How does a small protein get a grip on a surface where greasy side chains, charges and bare backbone lie side by side? It has to cover the hydrophobic patches while leaving the polar groups either a partner or access to water. That is the problem posed by this site on an ArsC/Spx/MgsR family protein from Lactococcus petauri.

Here is the target: MIKIYYRRQCHSSKQAIQWLKKHEIPFELITINKLPKEELLRLLPLTDRGFNTFLRRPGKDGGDIQFLTTKLMGLKYNDAVEFLHKTPQLLKTPLIVEEDKFFIGYNNEEIRQFIPSVQRQRKLW

And here is our starting point, a helical minibinder of 63 residues: QLSPKELEKKAKETLKKIAKKFGSKKKTKKEYQKEMGKVYQKFDVYANSVLIAIKVLKDYLSQ

Modelled complex:
């Protein structure tokens, strides 16, 4: 079962949700503040960029994001995971997960990894 | 807690143990990554040092 961890007022989250609906792919919709700590612990080692994969970039008013990110990166691993779990405003959305397969944001190419093999073969028509 | 050099060394040792334990069988990148995650938790490495272990794994898999 695919899970989408999303935020309201997130354009990329809306795009990902609409894409999965269009392709009739079942998913569970979860607000980002309900991302379990255990899911973070499970997914973190599976990235090529570590914590940076999950972190929002500072925007034009991103002073708080930059400050909190700098604080997180100075923490020990287990404390950093706890801090990120308790501070979901740092998390980039959408986080789209199926077991060990996941990505963050909306990307037409990466999201296609969730198309079942039968549907991919139909597209080769 | 491990310094950046100690984490690099521990990461290399972990990769060698994984390869030896499973012989010449191919292991997926994700299987190596999961074992590295146990190192991060067990040794409570600094968050900013995780990229060191990631680079070690990337170099190992490109051989």

Every structure and effect here is computed, not measured, and comes from how a model rates the predicted interface. Each candidate makes its swaps in the best binder so far, which I call the parent sequence.

We begin in the binder's second helix, with Y40E and Q41Y. Y40 rests against the target's P45 and Y77, while Q41 touches target L41 and Y77 and hydrogen-bonds through its backbone to target N78. The pair is predicted to be very harmful. The binder can no longer be placed with confidence, so we have no new contacts to read. Trading an aromatic ring for a charge beside a hydrophobic patch is a plausible cause, but the bulk added at 41 could matter too.

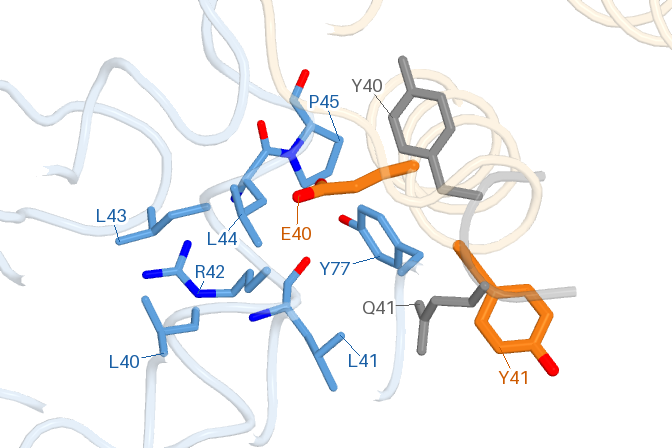
Y40E and Q41Y laid onto the parent's pose near target L41, P45 and Y77, with old side chains gray, new ones orange and target residues blue. Here and below, any dashes link polar atoms that lie close in one sampled model; the text follows the consensus of the predictions, so the two can differ.

The next candidate combines Q33S with V45H. Q33 lies on the target's P45 and L46. V45, in the loop after the second helix, leans on target Y77 and pairs with it backbone to backbone. These swaps are also predicted to do serious harm, and again no reliable pose emerges. Serine may cover too little surface, or the polar histidine ring may fit poorly against Y77; this candidate cannot tell us which.

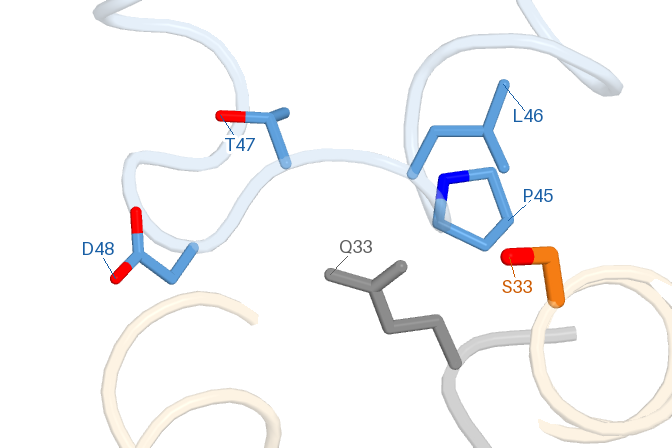
The Q33S swap, with target P45, L46, T47 and D48.

Now take V45I alone, adding a carbon to the valine that sits against target Y77. The prediction is that this is harmless but no gain, so the parent sequence stays. Isoleucine keeps the backbone hydrogen bond, though its packing against Y77 drops out. Both residues are beta-branched, which probably helps hold the backbone in the same shape.

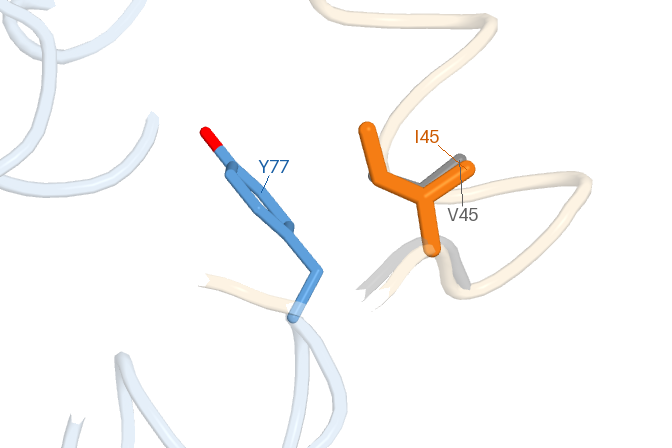
V45I beside target Y77.

G23P changes a loop glycine that has no lasting contact with the target. It is predicted to be helpful, and it joins the parent sequence. Proline has no lasting contact either, so the contacts don't explain the gain. One possibility is that replacing the most flexible residue with the most constrained steadies the loop leading into the second helix.

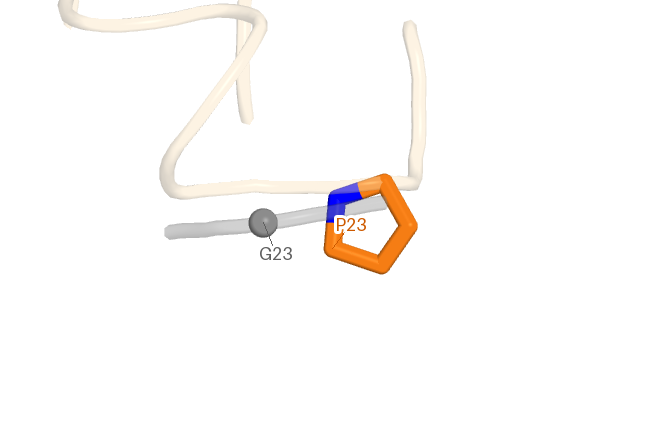
G23P, with the old binder laid onto the new pose and no target residue near enough to draw.

In the third helix we have A47P with S49D. A47 touches the target's F51 and M73 and makes a backbone hydrogen bond with target L75, while S49 has no regular partner. Together the swaps are predicted to be helpful, and both are carried forward with G23P.

Proline still touches F51 and M73 but, lacking an amide hydrogen, gives up the bond to L75. D49 makes no steady contact. Around them, binder N48 loses its hydrogen bonds and packing with target M73, binder Y46 settles onto target G74 and L75, and binder Q33 gains a hydrogen bond to the backbone of target L46. Proline and aspartate both suit the first turn of a helix, so either might be stabilizing it.

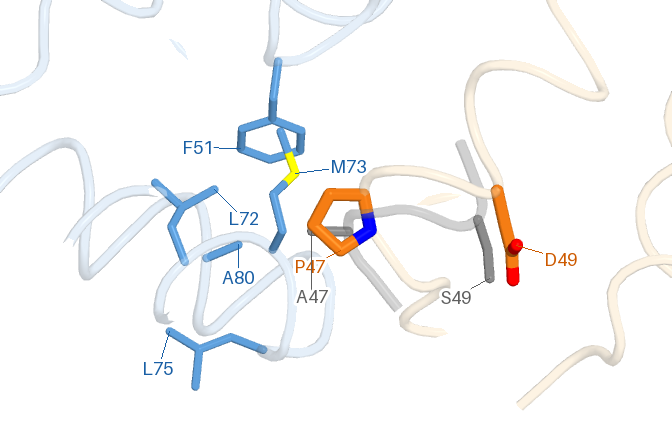
A47P and S49D, with target F51, L72, M73 and L75.

What about Y46H? The tyrosine now lies along the target's G74, L75 and K76. Histidine here is predicted to be strongly harmful. It moves over to target F51 and M73 and hydrogen-bonds to the backbone of target L72. Farther off, binder Q33 loses its packing on target P45 and its bond to target L46, and binder I54 leaves target R49. My reading is that the smaller, more polar ring finds a different seat and shifts the whole binder.

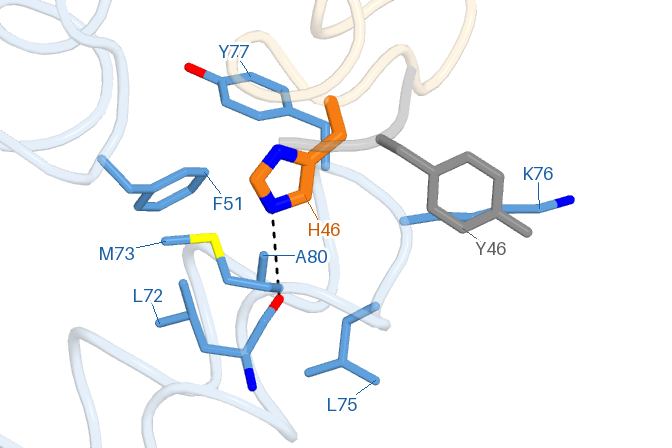
Y46H among target F51, L72, M73, L75 and K76.

Back on the second helix, consider Q33Y with G37Q. Q33 covers the target's P45 and L46 and bonds to the latter's backbone, and G37 only grazes P45. The predicted harm is large. Tyrosine retains only the P45 contact. Q37 touches target P45 and Y77 and hydrogen-bonds to Y77 and the backbone of target L41, and binder K58 reaches target D48. Yet binder Y40 comes off P45, and binder Q41 comes off L41. The added bulk seems to displace established packing, although we cannot divide the blame between the swaps.

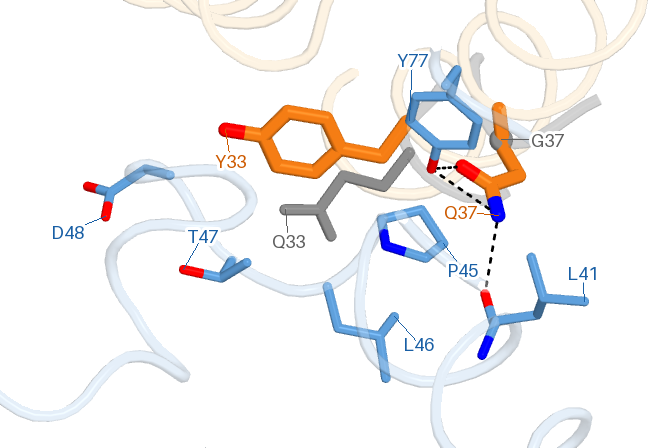
Q33Y and G37Q facing target L41, P45, L46 and Y77.

Y46F removes just the hydroxyl from the ring lying along target G74, L75 and K76. This is predicted to be harmless, with no advantage, and tyrosine stays. Phenylalanine touches the same residues. Set beside histidine, it suggests that the position needs a largely nonpolar six-membered ring and can spare the hydroxyl.

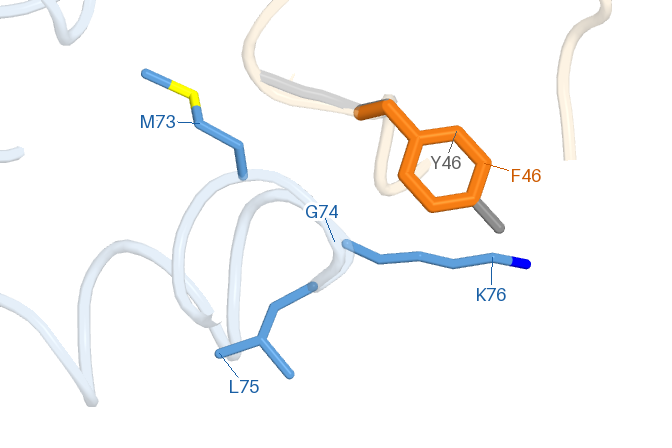
Y46F alongside target M73, G74, L75 and K76.

With N48R, we replace an asparagine that now merely brushes target M73. The predicted effect is neutral, and the swap is not kept. Arginine makes the same glancing contact, so its extra length and charge are presumably accommodated in solvent.

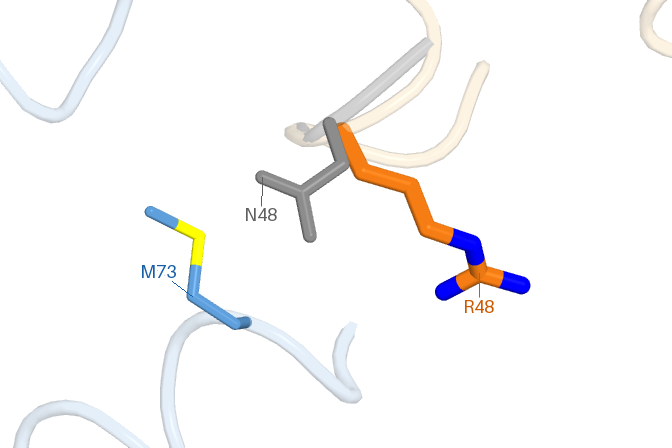
N48R near target M73.

V45I comes up again, this time in the updated parent sequence, where valine still touches target Y77 and pairs with its backbone. Once more it is predicted to be harmless, and valine remains. Here isoleucine preserves the packing as well as the hydrogen bond. There appears to be room for the extra carbon, but no reward for it.

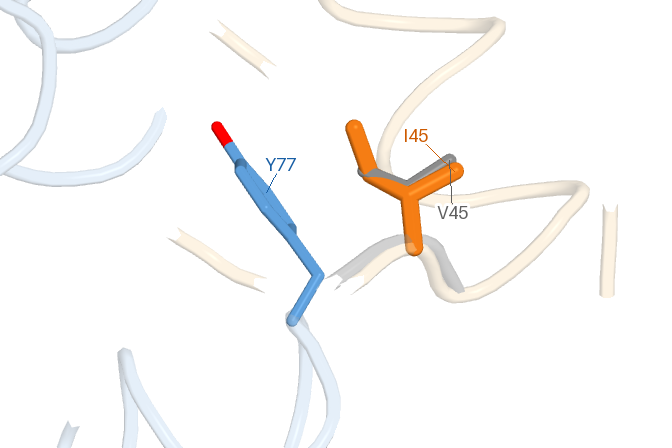
V45I in the updated parent sequence, beside target Y77.

Next is Q33S by itself, shortening the glutamine that spans target P45 and L46 and bonds to the L46 backbone. It comes out as harmless in the prediction, leaving the parent sequence unchanged. Serine still touches L46 and hydrogen-bonds to the backbone of P45 instead, which may compensate. That casts suspicion on V45H in the earlier pair, though the parent sequence was different then.

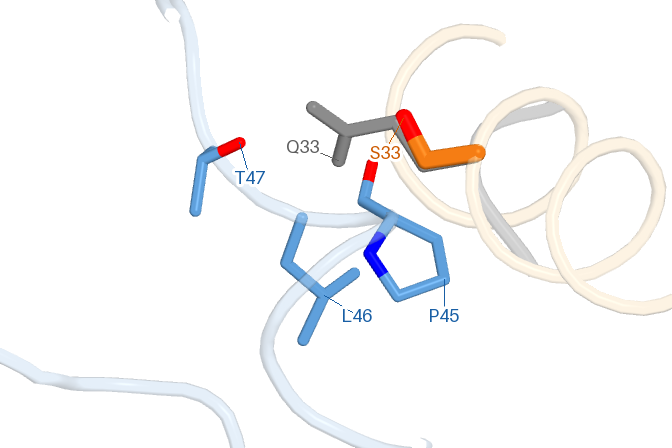
Q33S with target P45, L46 and T47.

D44E lengthens a loop aspartate that touches the target's K76 and N78 and hydrogen-bonds to the backbone of target Y77 and N78, as well as to the N78 side chain. The swap is predicted to be neither helpful nor harmful, and we keep aspartate. Glutamate retains the packing, loses those hydrogen bonds and approaches the like charge of target D79. The contacts don't explain why that costs so little.

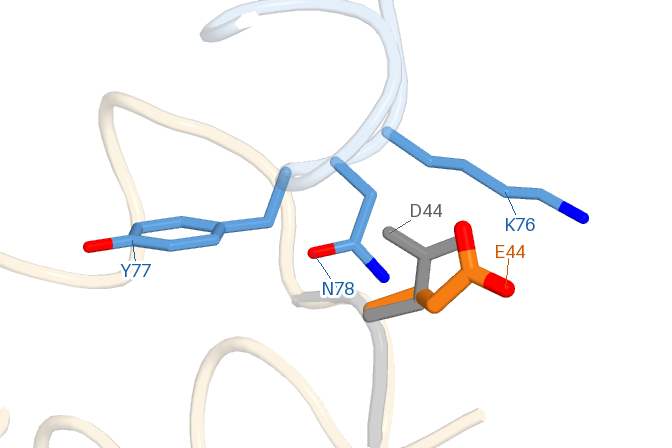
D44E next to target K76, Y77 and N78.

Farther along the third helix, I54M replaces an isoleucine resting on the target's D48 and R49. Methionine is predicted to be harmless, but no better, and is not adopted. It keeps those neighbors and also reaches target P45, T47 and G50. Perhaps the cost of ordering a flexible side chain cancels the benefit of covering more surface.

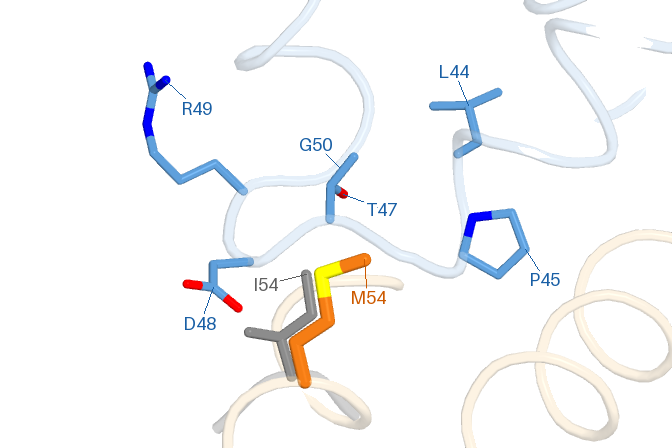
I54M with target P45, T47, D48, R49 and G50.

Now we turn to charges, with K29D and K30R. K29 forms a salt bridge with target D48, and K30 only skims target D100. This candidate is predicted to be severely harmful. D29 has no steady partner, R30 lies on target L46 and bonds to the backbone of D100, and binder Q33 slips off target P45. A negative charge near D48 could well be repelled, though arginine might also disturb the neighboring packing.

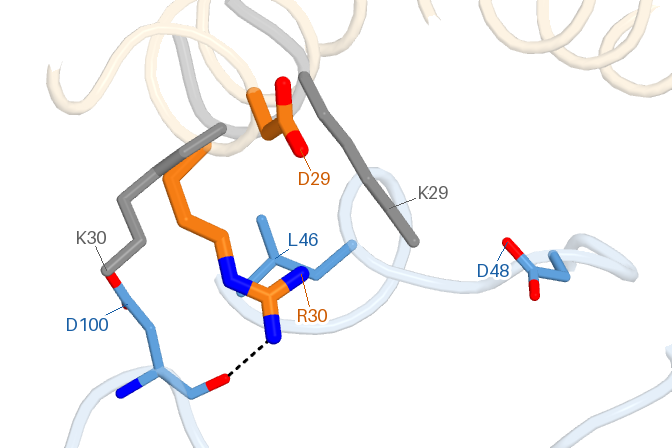
K29D and K30R, with target L46, D48 and D100.

K29R with D44N alters that same salt bridge to target D48, along with the aspartate that touches target K76 and bonds to target Y77 and N78. In the prediction the combination is harmless, and the parent sequence stands. Asparagine reproduces the aspartate's contacts without its charge, while arginine makes no steady contact. So the salt bridge looks dispensable, and its loss alone is unlikely to explain the previous candidate.

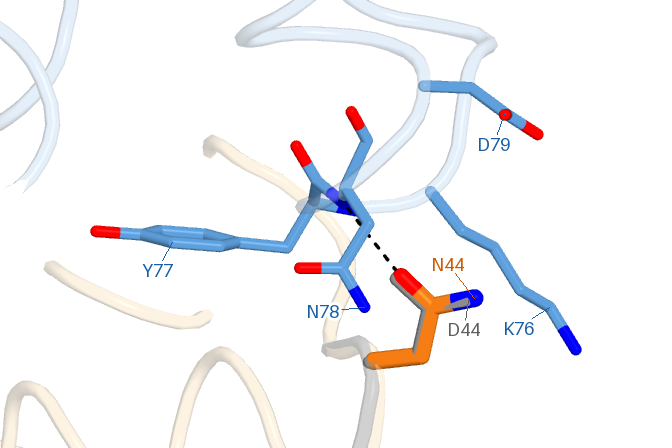
The D44N swap, with target K76, Y77, N78 and D79.

Then we have Q33R with N48E. Q33 sits over the target's P45 and L46, and N48 is at the fringe of target M73. The pair is predicted to be harmful. Arginine keeps the packing and backbone bond at L46 and adds a salt bridge to target D48, but it leaves P45. Glutamate hardly meets M73. Uncovering P45 could contribute, but serine also gave up that packing without penalty, so arginine's bulk or either new charge may be involved.

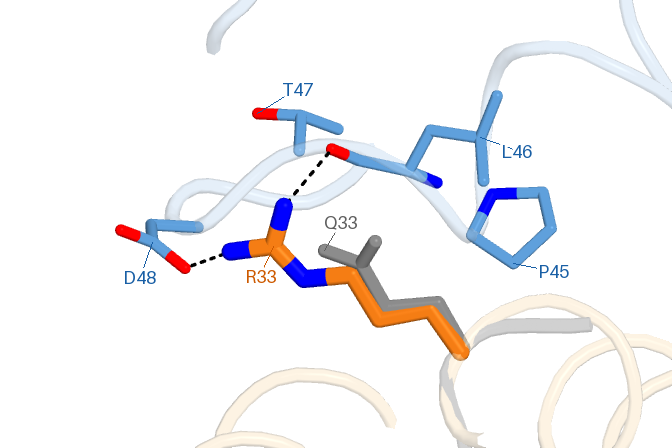
The Q33R swap, with target P45, L46, T47 and D48.

Q33E with L51M changes the same glutamine over target P45 and L46, plus a leucine lying against target R49. No real change is predicted, and neither swap is retained. Glutamate covers P45 and L46 without the backbone hydrogen bond, and methionine stays on R49. Each is close in size to the residue it replaces, which probably preserves the fit.

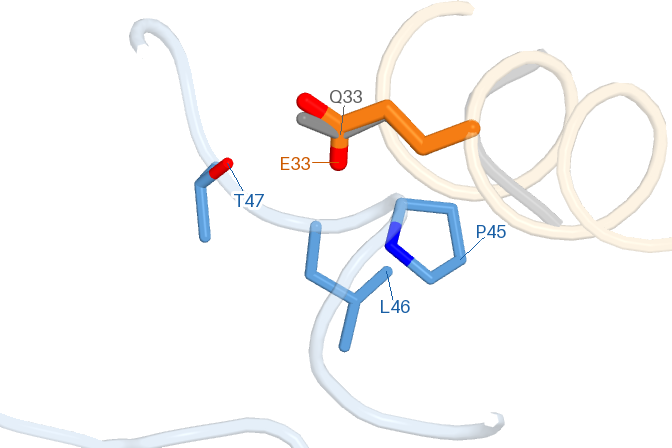
The Q33E swap, with target P45, L46 and T47.

P47A restores alanine where proline touches the target's F51 and M73, leaving binder D49 in place. The reversal is predicted to be harmless, and proline stays in the parent sequence. Alanine keeps that packing and recovers the backbone bond with target L75. Binder N48 returns to M73, while binder V45 loses its packing on target Y77 and binder Y46 leaves target G74 and L75. The two arrangements seem to balance out. This hints that S49D mattered in the earlier gain, perhaps through helix stability, since it has no steady target contact.

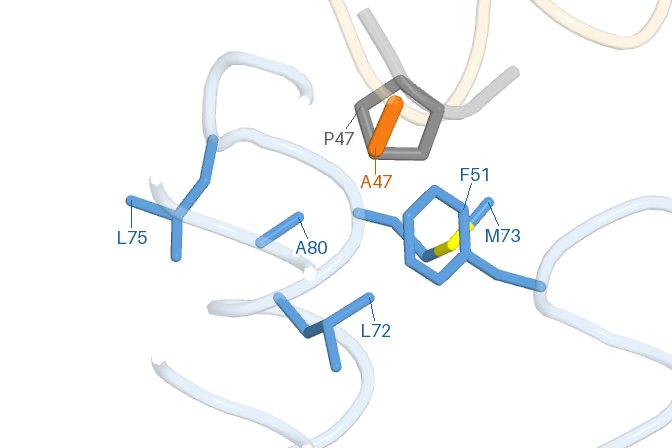
P47A, with target F51, L72, M73 and L75.

The best design overall carries G23P, A47P and S49D. It is predicted to be far better than the start, and its interface is modelled with confidence.

Here is its sequence: QLSPKELEKKAKETLKKIAKKFPSKKKTKKEYQKEMGKVYQKFDVYPNDVLIAIKVLKDYLSQ

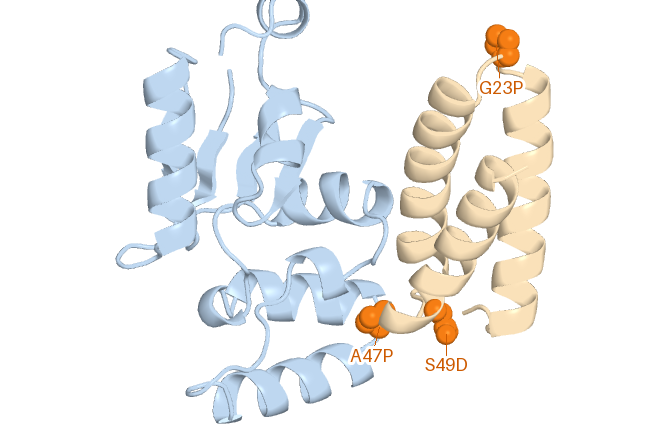
The final complex, with the target pale blue, the binder pale orange and the side chains changed by G23P, A47P and S49D as orange spheres.

So what does this target want from a binder? The predictions favor a loop that follows the target from G74 to N78. On the binder, that means a beta-branched hydrophobic residue at 45, pairing with the backbone of target Y77, then tyrosine or phenylalanine at 46, then a compact proline or alanine at 47 against target F51 and M73. Position 44 accepts aspartate, glutamate or asparagine.

On the binder's second helix, they favor keeping Y40 and Q41 over the target's L41, P45 and Y77, with a small or medium polar residue at 33. On the third, aliphatic side chains at 51 and 54 lie against target R49, and methionine serves about as well. They also favor proline at 23 and probably aspartate at 49, which may support the binder's own shape.

They argue against histidine at 46, and probably at 45. From paired swaps, where blame is less certain, they also warn against an acid at 40 with a ring at 41, added bulk at 33 and 37, an acid at 29 with arginine at 30, and arginine at 33 with an acid at 48. At this site, the predictions reward preserving the existing packing more reliably than adding new contacts.